Target: DUF5666 domain-containing protein from Myxococcota, possibly a single domain of it.

Target sequence: MGRRMRLVAASSLGLGFGFGVALVPAVAQQEKAPQGEMEVTGPVTNLSGTCPSLQFTIATQQVTTDANTEFDDGTCDAIVNGLAVEVEGMVGSDGVLAAEEVDLKVD

Starting antibody Fv, with heavy chain (HC) and light chain (LC) each numbered sequentially: VH: QVQLQESGPGLVQPSQSLSITCTVSGFSLTDSGVHWVRQSPGKGLEWLGVITKSGTTHYNAAFISRLSISKDNSKSQVFFKMNSLQTNDTAIYFCVRRNVISTEDVYWGQGTLVTVSA VL: DVLMTQTPLSLPVSLGDQASISCRSSQTLLSSNGNSNLEWYLQKPGQSPKLLIYKASNRASGVPDRFSGSGSGTDFTLKISRVEAADLGVYYCFQKLNGIGTFGGGTKLEIK

Predicted complex (target, then binder):
Amino acid sequence: MGRRMRLVAASSLGLGFGFGVALVPAVAQQEKAPQGEMEVTGPVTNLSGTCPSLQFTIATQQVTTDANTEFDDGTCDAIVNGLAVEVEGMVGSDGVLAAEEVDLKVD
Amino acid sequence: QVQLQESGPGLVQPSQSLSITCTVSGFSLTDSGVHWVRQSPGKGLEWLGVITKSGTTHYNAAFISRLSISKDNSKSQVFFKMNSLQTNDTAIYFCVRRNVISTEDVYWGQGTLVTVSA
Amino acid sequence: DVLMTQTPLSLPVSLGDQASISCRSSQTLLSSNGNSNLEWYLQKPGQSPKLLIYKASNRASGVPDRFSGSGSGTDFTLKISRVEAADLGVYYCFQKLNGIGTFGGGTKLEIK
Repeated sequence: MGRRMRLVAASSLGLGFGFGVALVPAVAQQEKAPQGEMEVTGPVTNLSGTCPSLQFTIATQQVTTDANTEFDDGTCDAIVNGLAVEVEGMVGSDGVLAAEEVDLKVD
Repeated sequence: QVQLQESGPGLVQPSQSLSITCTVSGFSLTDSGVHWVRQSPGKGLEWLGVITKSGTTHYNAAFISRLSISKDNSKSQVFFKMNSLQTNDTAIYFCVRRNVISTEDVYWGQGTLVTVSA
Repeated sequence: DVLMTQTPLSLPVSLGDQASISCRSSQTLLSSNGNSNLEWYLQKPGQSPKLLIYKASNRASGVPDRFSGSGSGTDFTLKISRVEAADLGVYYCFQKLNGIGTFGGGTKLEIK
């Protein structure tokens, strides 16, 4: 069984009223996954490509999909920038997560 | 220590429904999906469907009109139901735990024989 | 639907022979990371199937190195360099494209 890590949104507000808002973004957080299985959750950014072959980023993690990718709770065409997804797959030596499953977190 | 155990009716008459329960241990159904496979003398292994950790189901197109898979995570049970059985549905039915990612971590139940005869 | 064509259906051998089993997919199984998501299983009489090879060429734990998988994309081969009695049974290839699985039709490895 491969090891799976969830994205953890790090949330720490630094400042109070009257001097602006210190926003702590929802950050995809990769725990150790040297050359194996990884799971990340977060909003899609920098989306490009044509289904089923997409490229996008979850925080700092680059993700690719292909015809082998399973899309759950929605279709590949429903993936847009800003959509929260959970991605599970294999990280190659280039640091790119090749998605074997994308679960669309539609609210 | 991962184990899967199928429990089914053994004998079913034609046109009736088949219900099989897969009871699992050594892993959580919220962390892994369970697949259903049958083996018949004429067709070897046939993949029937899957219920994923999130509860999404995917079915073999040949069975989608009569097959339903569901689960109860708290009971560690997966439920297989197939309607309108015919004699050619006689087979050994397996539940299988495997990851979405193709890895060596694949665990089969021992299988349960279902015989469909008048 | 992905079709998996497996040949031969029956492969009679003598112990010590090399055996070769072919599996062809109607659609490419090549993923963006360069792996082909093709598995090989052996089912011995009276037993549940056991995984031999995953991702086309990786041996599962405990599988002897006389078993080797090769191929990419649509054409795959399982080879057994020196068949032993314990290797007899039915071999299946398997794929899971987009959440839908398909087994090949099986190859029975049996003594001449």

All structures and binding outcomes here are computed predictions of the interface, and none has been tested by experiment.

## Variant 1: LC 98

The replacement is N to Y at position 98 of the LC, in CDR-L3. It ranks better than the starting design and becomes the reference.

LC N98 only grazes the target from A67 to F71. Y98 rests against target A67, and their backbones form a hydrogen bond. The ring probably gives this small loop residue a broader surface to sit on. Elsewhere, LC N37 gains a hydrogen bond to target N68, while HC K53 loses its salt bridge to target E86.

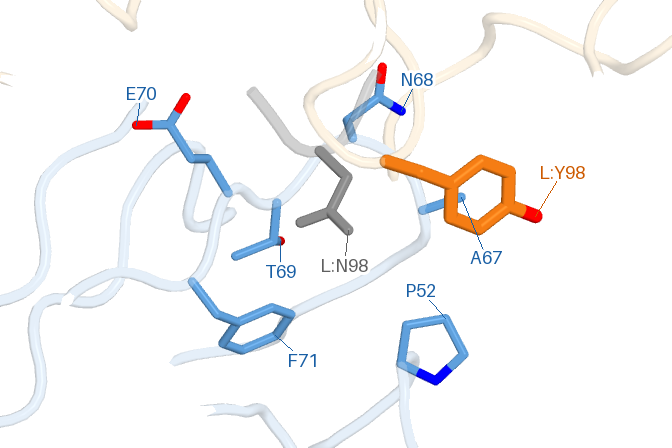
LC N to Y at position 98 near target A67 to F71, with the old side chain gray, the new one orange and the target's residues blue. In every panel, a dashed line is a polar contact in that particular model; the text counts only contacts that most of the models share.

## Variant 2: LC 32, 33 and 97

The LC takes S to G at position 32, N to R at position 33 and L to M at position 97. Predicted affinity is far lower, so the reference stays.

In the reference, LC S32 hydrogen bonds to target T64 and D66, LC N33 lies against target A98, and LC L97 covers target A67 and N68. The variant cannot be placed reliably, so its contacts are unknown. Glycine removes a hydroxyl and arginine adds bulk, but no single cause can be identified.

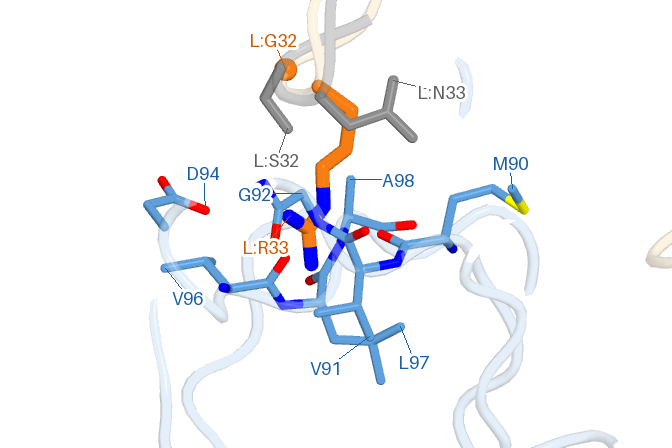
LC N to R at position 33 and S to G at position 32, laid onto the earlier pose beside target M90 to D94 and V96 to A98.

## Variant 3: HC 58, LC 37 and 98

This variant combines H to G at position 58 of the HC with N to G at position 37 and Y to G at position 98 of the LC. It ranks far worse and is dropped.

Again no dependable pose emerges. The deleted side chains had met target E70 (HC H58), N68 (LC N37) and A67 (LC Y98). Removing them together plausibly leaves this stretch of the target unsupported and the binder's loops more flexible.

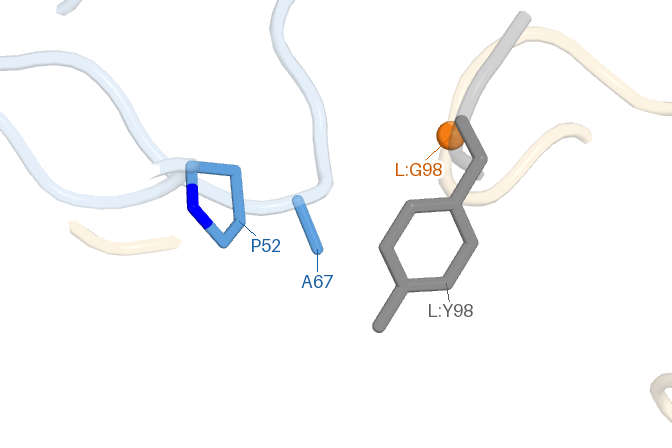
LC Y to G at position 98, laid onto the earlier pose near target P52 and A67.

## Variant 4: HC 54 and 101, LC 32

The replacements are S to N at position 54 and I to M at position 101 of the HC, plus S to N at position 32 of the LC. The modelled interaction gets stronger, and all three carry forward.

In CDR-H2, HC S54 hardly reaches the target, whereas N54 hydrogen bonds to target D72 and lies against D72 and D73. In CDR-H3, HC M101 keeps isoleucine's packing on target E37, G89 and E100 and exchanges M90 for E88. In CDR-L1, LC N32 retains serine's bonds to target T64 and D66 and adds one to the T65 backbone.

HC T52 and T56 also gain bonds to target D72, and HC K53 switches from target E88 to D103. Amides seem well suited to these polar patches, although the gain belongs to the whole set.

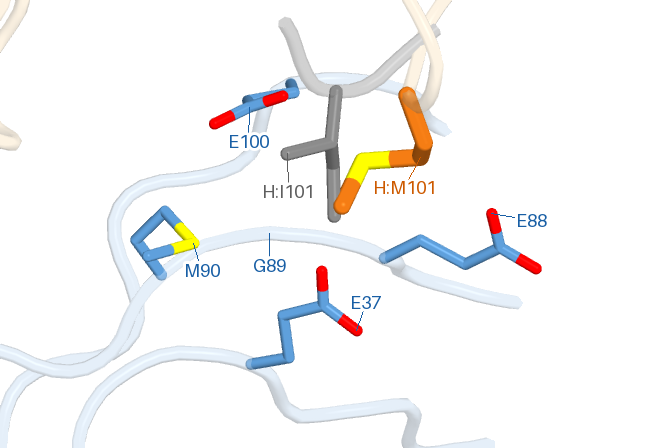
HC I to M at position 101 among target E37, E88, G89, M90 and E100.

## Variant 5: HC 33, 56, 58 and 102

The HC takes G to R at position 33, T to N at position 56, H to K at position 58 and S to Y at position 102. Together they are predicted to boost binding, and this variant becomes the reference.

HC G33 and S102 had no stable contacts. R33 now forms salt bridges with target E70 and E101, bringing positive charge to an acidic surface. Y102 packs against target R3, R4 and E37, and hydrogen bonds to E37 and the backbone of R3 and R4.

HC N56 bonds to target D72 and D73, much as threonine did. HC H58 only brushed target F71, and K58 finds no lasting partner. The new contacts make R33 and Y102 the likeliest contributors, though neither is tested alone.

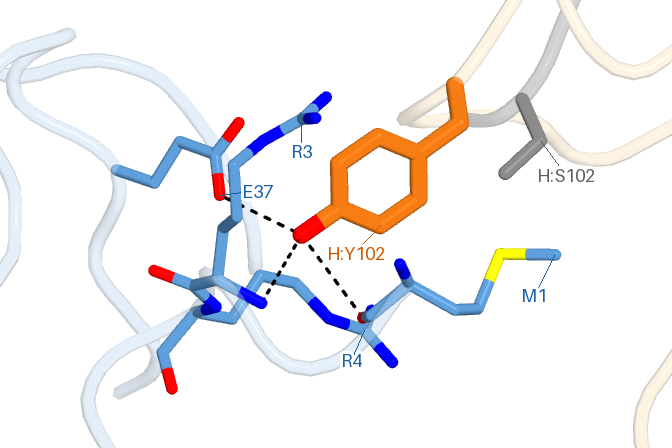
HC S to Y at position 102 beside target M1, R3, R4 and E37.

## Variant 6: HC 100, 101 and 102

CDR-H3 receives V to G at position 100, M to I at position 101 and Y to S at position 102. The predicted effect is strongly negative, and the reference is kept.

HC V100 packed against target E70, E100 and E101, but glycine only skims E70. Of methionine's partners, HC I101 keeps just target E100, and HC S102 loses all of tyrosine's contacts. New salt bridges, from HC R33 to target D72 and LC K55 to target E100, apparently cannot make up for the lost packing.

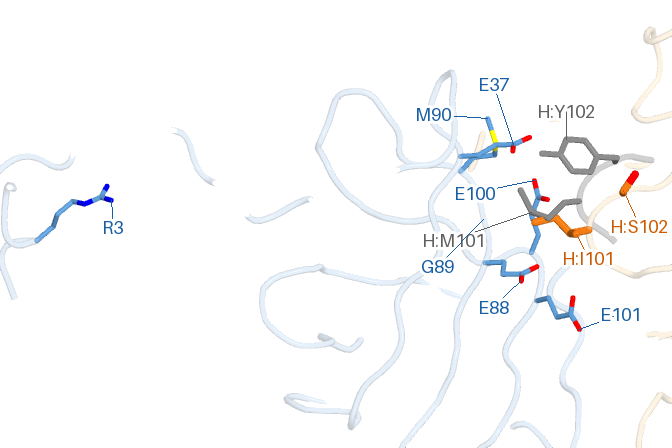
HC M to I at position 101 and Y to S at position 102, with target R3, E37, E88 to M90, E100 and E101.

## Variant 7: LC 32

With N to L at position 32 of the LC, the design ranks worse and is not kept.

LC L32 packs on target T64 and D66 and preserves the backbone bond to D66. It cannot make asparagine's hydrogen bonds to T64 and the T65 backbone, and neighboring LC S31 loses its bond to D66. Since the two side chains are similar in size, polarity is probably what this site rewards.

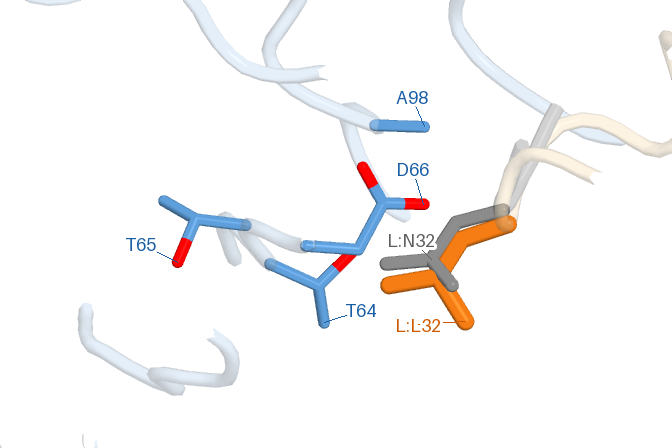
LC N to L at position 32 near target T64, T65, D66 and A98.

## Variant 8: HC 101

The only replacement is M to A at position 101 of the HC. The modelled interaction gets much weaker, leaving the reference in place.

HC M101 spans target E37, E88, G89 and E100, while alanine scarcely reaches E37 and E100. HC Y102 also lets go of target E37. Despite the acidic surroundings, a long nonpolar chain appears valuable here, probably because it covers G89 and the carbon portions of the glutamates.

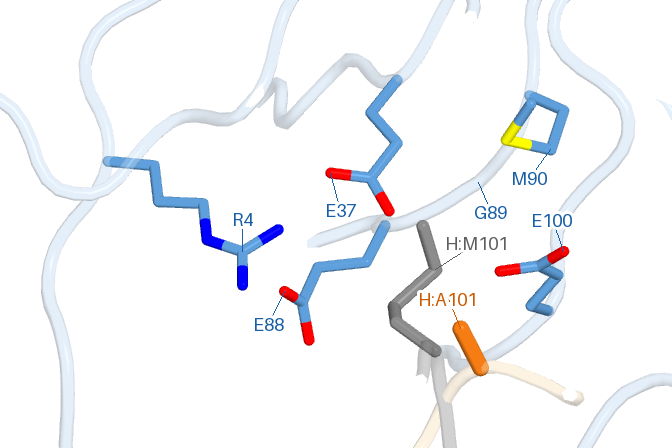
HC M to A at position 101, with target R4, E37, E88 to M90 and E100.

## Variant 9: HC 102, LC 30, 97 and 98

Y to F at position 102 of the HC accompanies three LC replacements: L to I at position 30, L to Y at position 97 and Y to R at position 98. Predicted affinity falls sharply, and none is retained.

HC F102 abandons target R3, R4 and E37 and only brushes E100, which suggests that tyrosine's hydroxyl helps seat the ring. LC I30 loses the backbone bond to target N68. LC Y97 still packs on target A67 and N68, while LC R98 bonds to the A67 backbone without tyrosine's packing. HC K53 gains salt bridges to target E39, E86 and E88, but these do not rescue the combination.

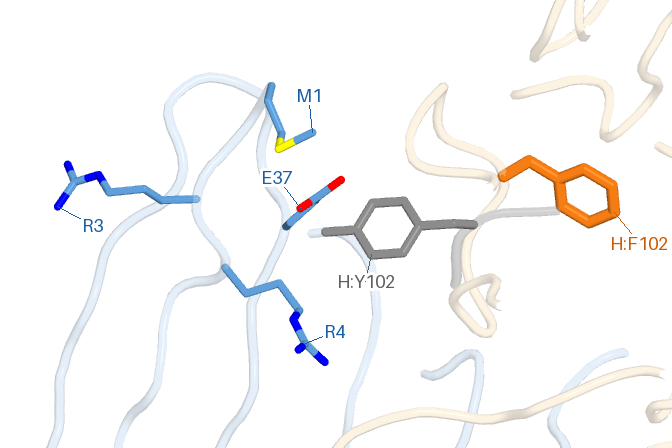
HC Y to F at position 102, with target M1, R3, R4 and E37.

## Variant 10: HC 33, 56, 100 and 101

The HC replacements are R to H at position 33, N to G at position 56, V to P at position 100 and M to I at position 101. The result ranks far below the reference and is discarded.

HC H33 offers a hydrogen bond to target E70 in place of arginine's salt bridges, and HC G56 loses the bonds to target D72 and D73. HC P100 barely meets target E101, and HC I101 keeps target E88 and E100 but gives up E37 and G89. Charge pairing, hydrogen bonding and packing all suffer, so their shares cannot be separated.

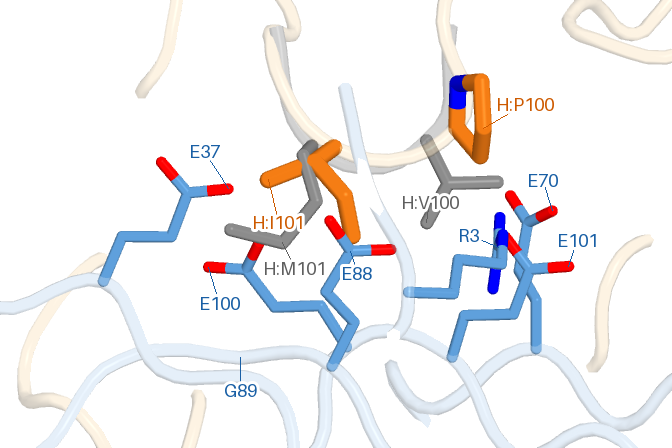
HC M to I at position 101 and V to P at position 100, with target R3, E37, E70, E88, G89, E100 and E101.

## Variant 11: HC 54

N to R at position 54 of the HC is predicted to diminish binding, so asparagine stays.

HC R54 forms a salt bridge with target D73 but surrenders asparagine's hydrogen bonds to D72 and D73. HC Y102 also loses target E37. A compact amide that engages both aspartates seems to fit better than a long cation that reaches only one.

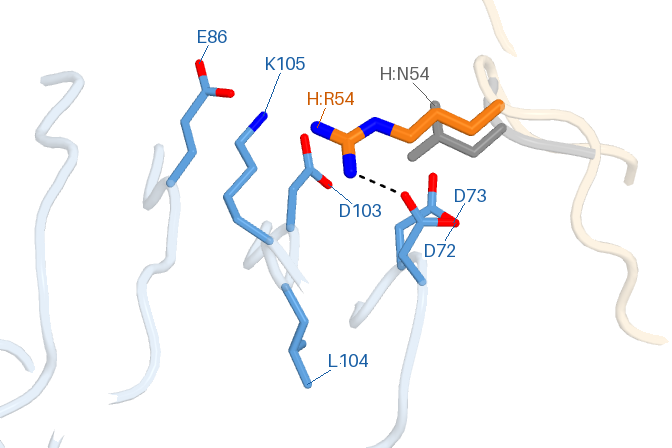
HC N to R at position 54 near target D72, D73, E86 and D103 to K105.

## Variant 12: HC 52, 97 and 102

Here the HC carries T to L at position 52, R to N at position 97 and Y to G at position 102. The modelled interaction is far weaker, and the reference stands.

HC L52 loses threonine's hydrogen bond and packing with target D72, and HC N54 loses its bonds there too, although HC R33 and K53 now pair with D72. HC G102 leaves target R3, R4 and E37 unengaged. HC position 97 has no steady target contact before or after, so any effect from it is probably indirect.

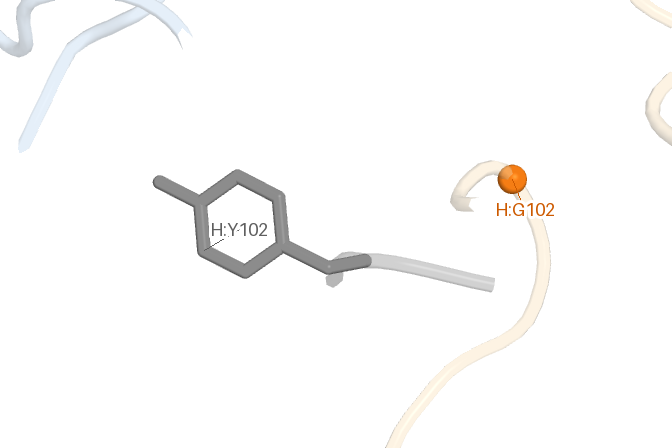
HC Y to G at position 102, with the old binder laid onto the new pose and no target residue near enough to draw.

## Variant 13: HC 34 and 100, LC 32 and 37

This variant has V to I at position 34 and V to P at position 100 of the HC, with N to S at position 32 and N to S at position 37 of the LC. It ranks much worse and is set aside.

HC P100 keeps target E101 but loses E70 and E100, and HC M101 also slips off E100, so proline may distort CDR-H3. LC S32 holds target D66 but loses T64 and T65. LC S37 still bonds to target N68, and HC position 34 has no lasting contact in either form.

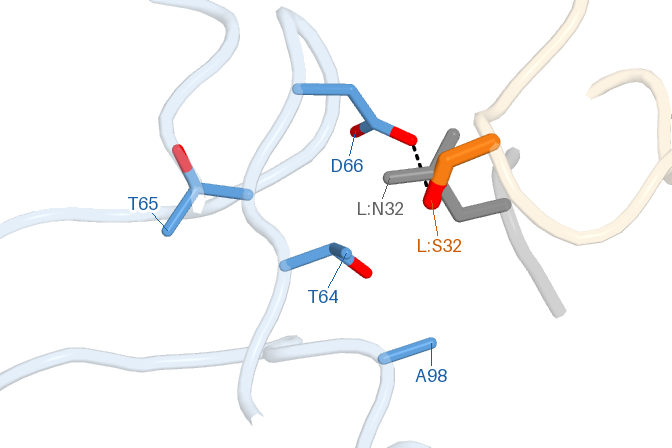
LC N to S at position 32 near target T64, T65, D66 and A98.

## Variant 14: LC 30

For L to T at position 30 of the LC, the predicted effect is negative, and leucine is kept.

LC L30 bonds to target N68 through its backbone, whereas T30 hardly touches it. Isoleucine lost the same bond in variant 9, so branching near the backbone may alter the loop's shape. Farther away, HC Y102 loses target E37 and gains a bond to R4, changes that the local contacts do not explain.

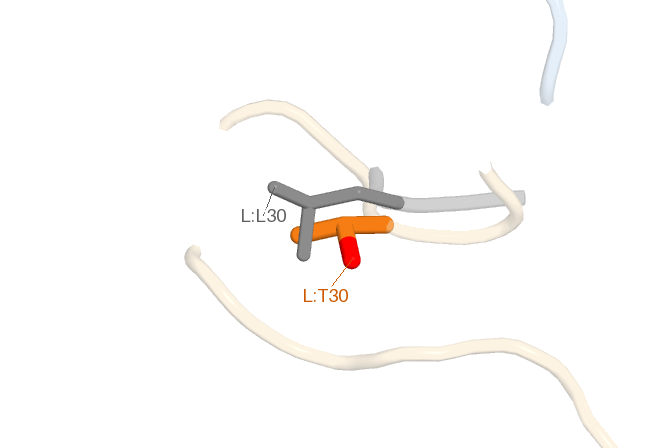
LC L to T at position 30, with no target residue near enough to draw.

## Variant 15: LC 97

The replacement is L to Y at position 97 of the LC. Predicted affinity is much lower, and the reference is unchanged.

LC L97 covers target A67 and N68, while Y97 covers only A67. LC S31 and N37 lose their bonds to target D66 and N68, although LC Y98 gains packing on target P52. The larger ring may disturb the fit around this loop. Tyrosine kept its N68 contact in variant 9 and that design also ranked far worse, so this contact is probably not the whole explanation.

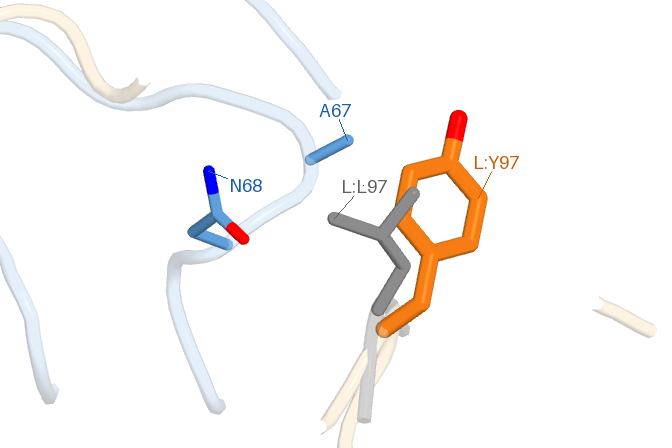
LC L to Y at position 97 beside target A67 and N68.

## The resulting design

Variant 5 is the best overall and also carries the replacements from variants 1 and 4. It ranks far better than the start, and its interface is predicted with confidence.

Final sequences: VH: QVQLQESGPGLVQPSQSLSITCTVSGFSLTDSRVHWVRQSPGKGLEWLGVITKNGNTKYNAAFISRLSISKDNSKSQVFFKMNSLQTNDTAIYFCVRRNVMYTEDVYWGQGTLVTVSA VL: DVLMTQTPLSLPVSLGDQASISCRSSQTLLSNNGNSNLEWYLQKPGQSPKLLIYKASNRASGVPDRFSGSGSGTDFTLKISRVEAADLGVYYCFQKLYGIGTFGGGTKLEIK

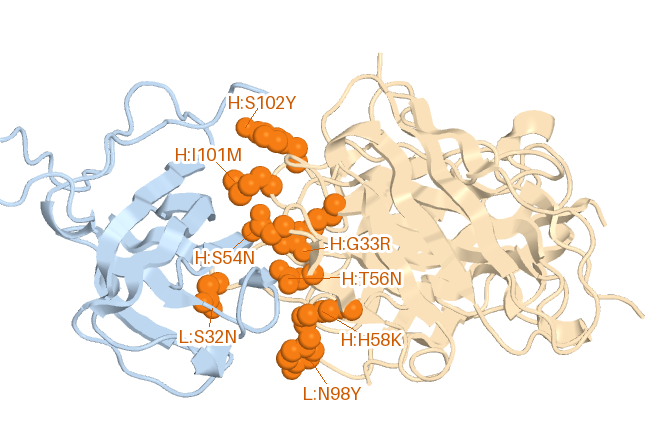
The final complex, with the target pale blue, the binder pale orange and side chains that differ from the start as orange spheres.

## What the predictions favor

On the target's acidic strands, the predictions favor substantial packing from CDR-H3: valine at HC 100, long nonpolar methionine at HC 101, and tyrosine at HC 102, reaching target R3, R4 and E37. Cations flank this patch, with HC R33 pairing with target E70 and E101, HC K53 with E101 and D103, and LC K96 with E70.

Target D72 and D73 are best served in these models by compact hydrogen-bonding residues: HC T52, N54 and N56. Along target T64 to N68, the favored arrangement is polar LC S31, N32 and N37, leucine at LC 30 and 97, and tyrosine at LC 98.

Single replacements argue against alanine at HC 101, arginine at HC 54, threonine at LC 30, leucine at LC 32 and tyrosine at LC 97. Glycine or proline at contact positions, and removal of HC Y102, also look unfavorable, though they were tried only in combinations. Even on this acidic target, the predictions do not reward extra salt bridges that come at the cost of packing and hydrogen bonds.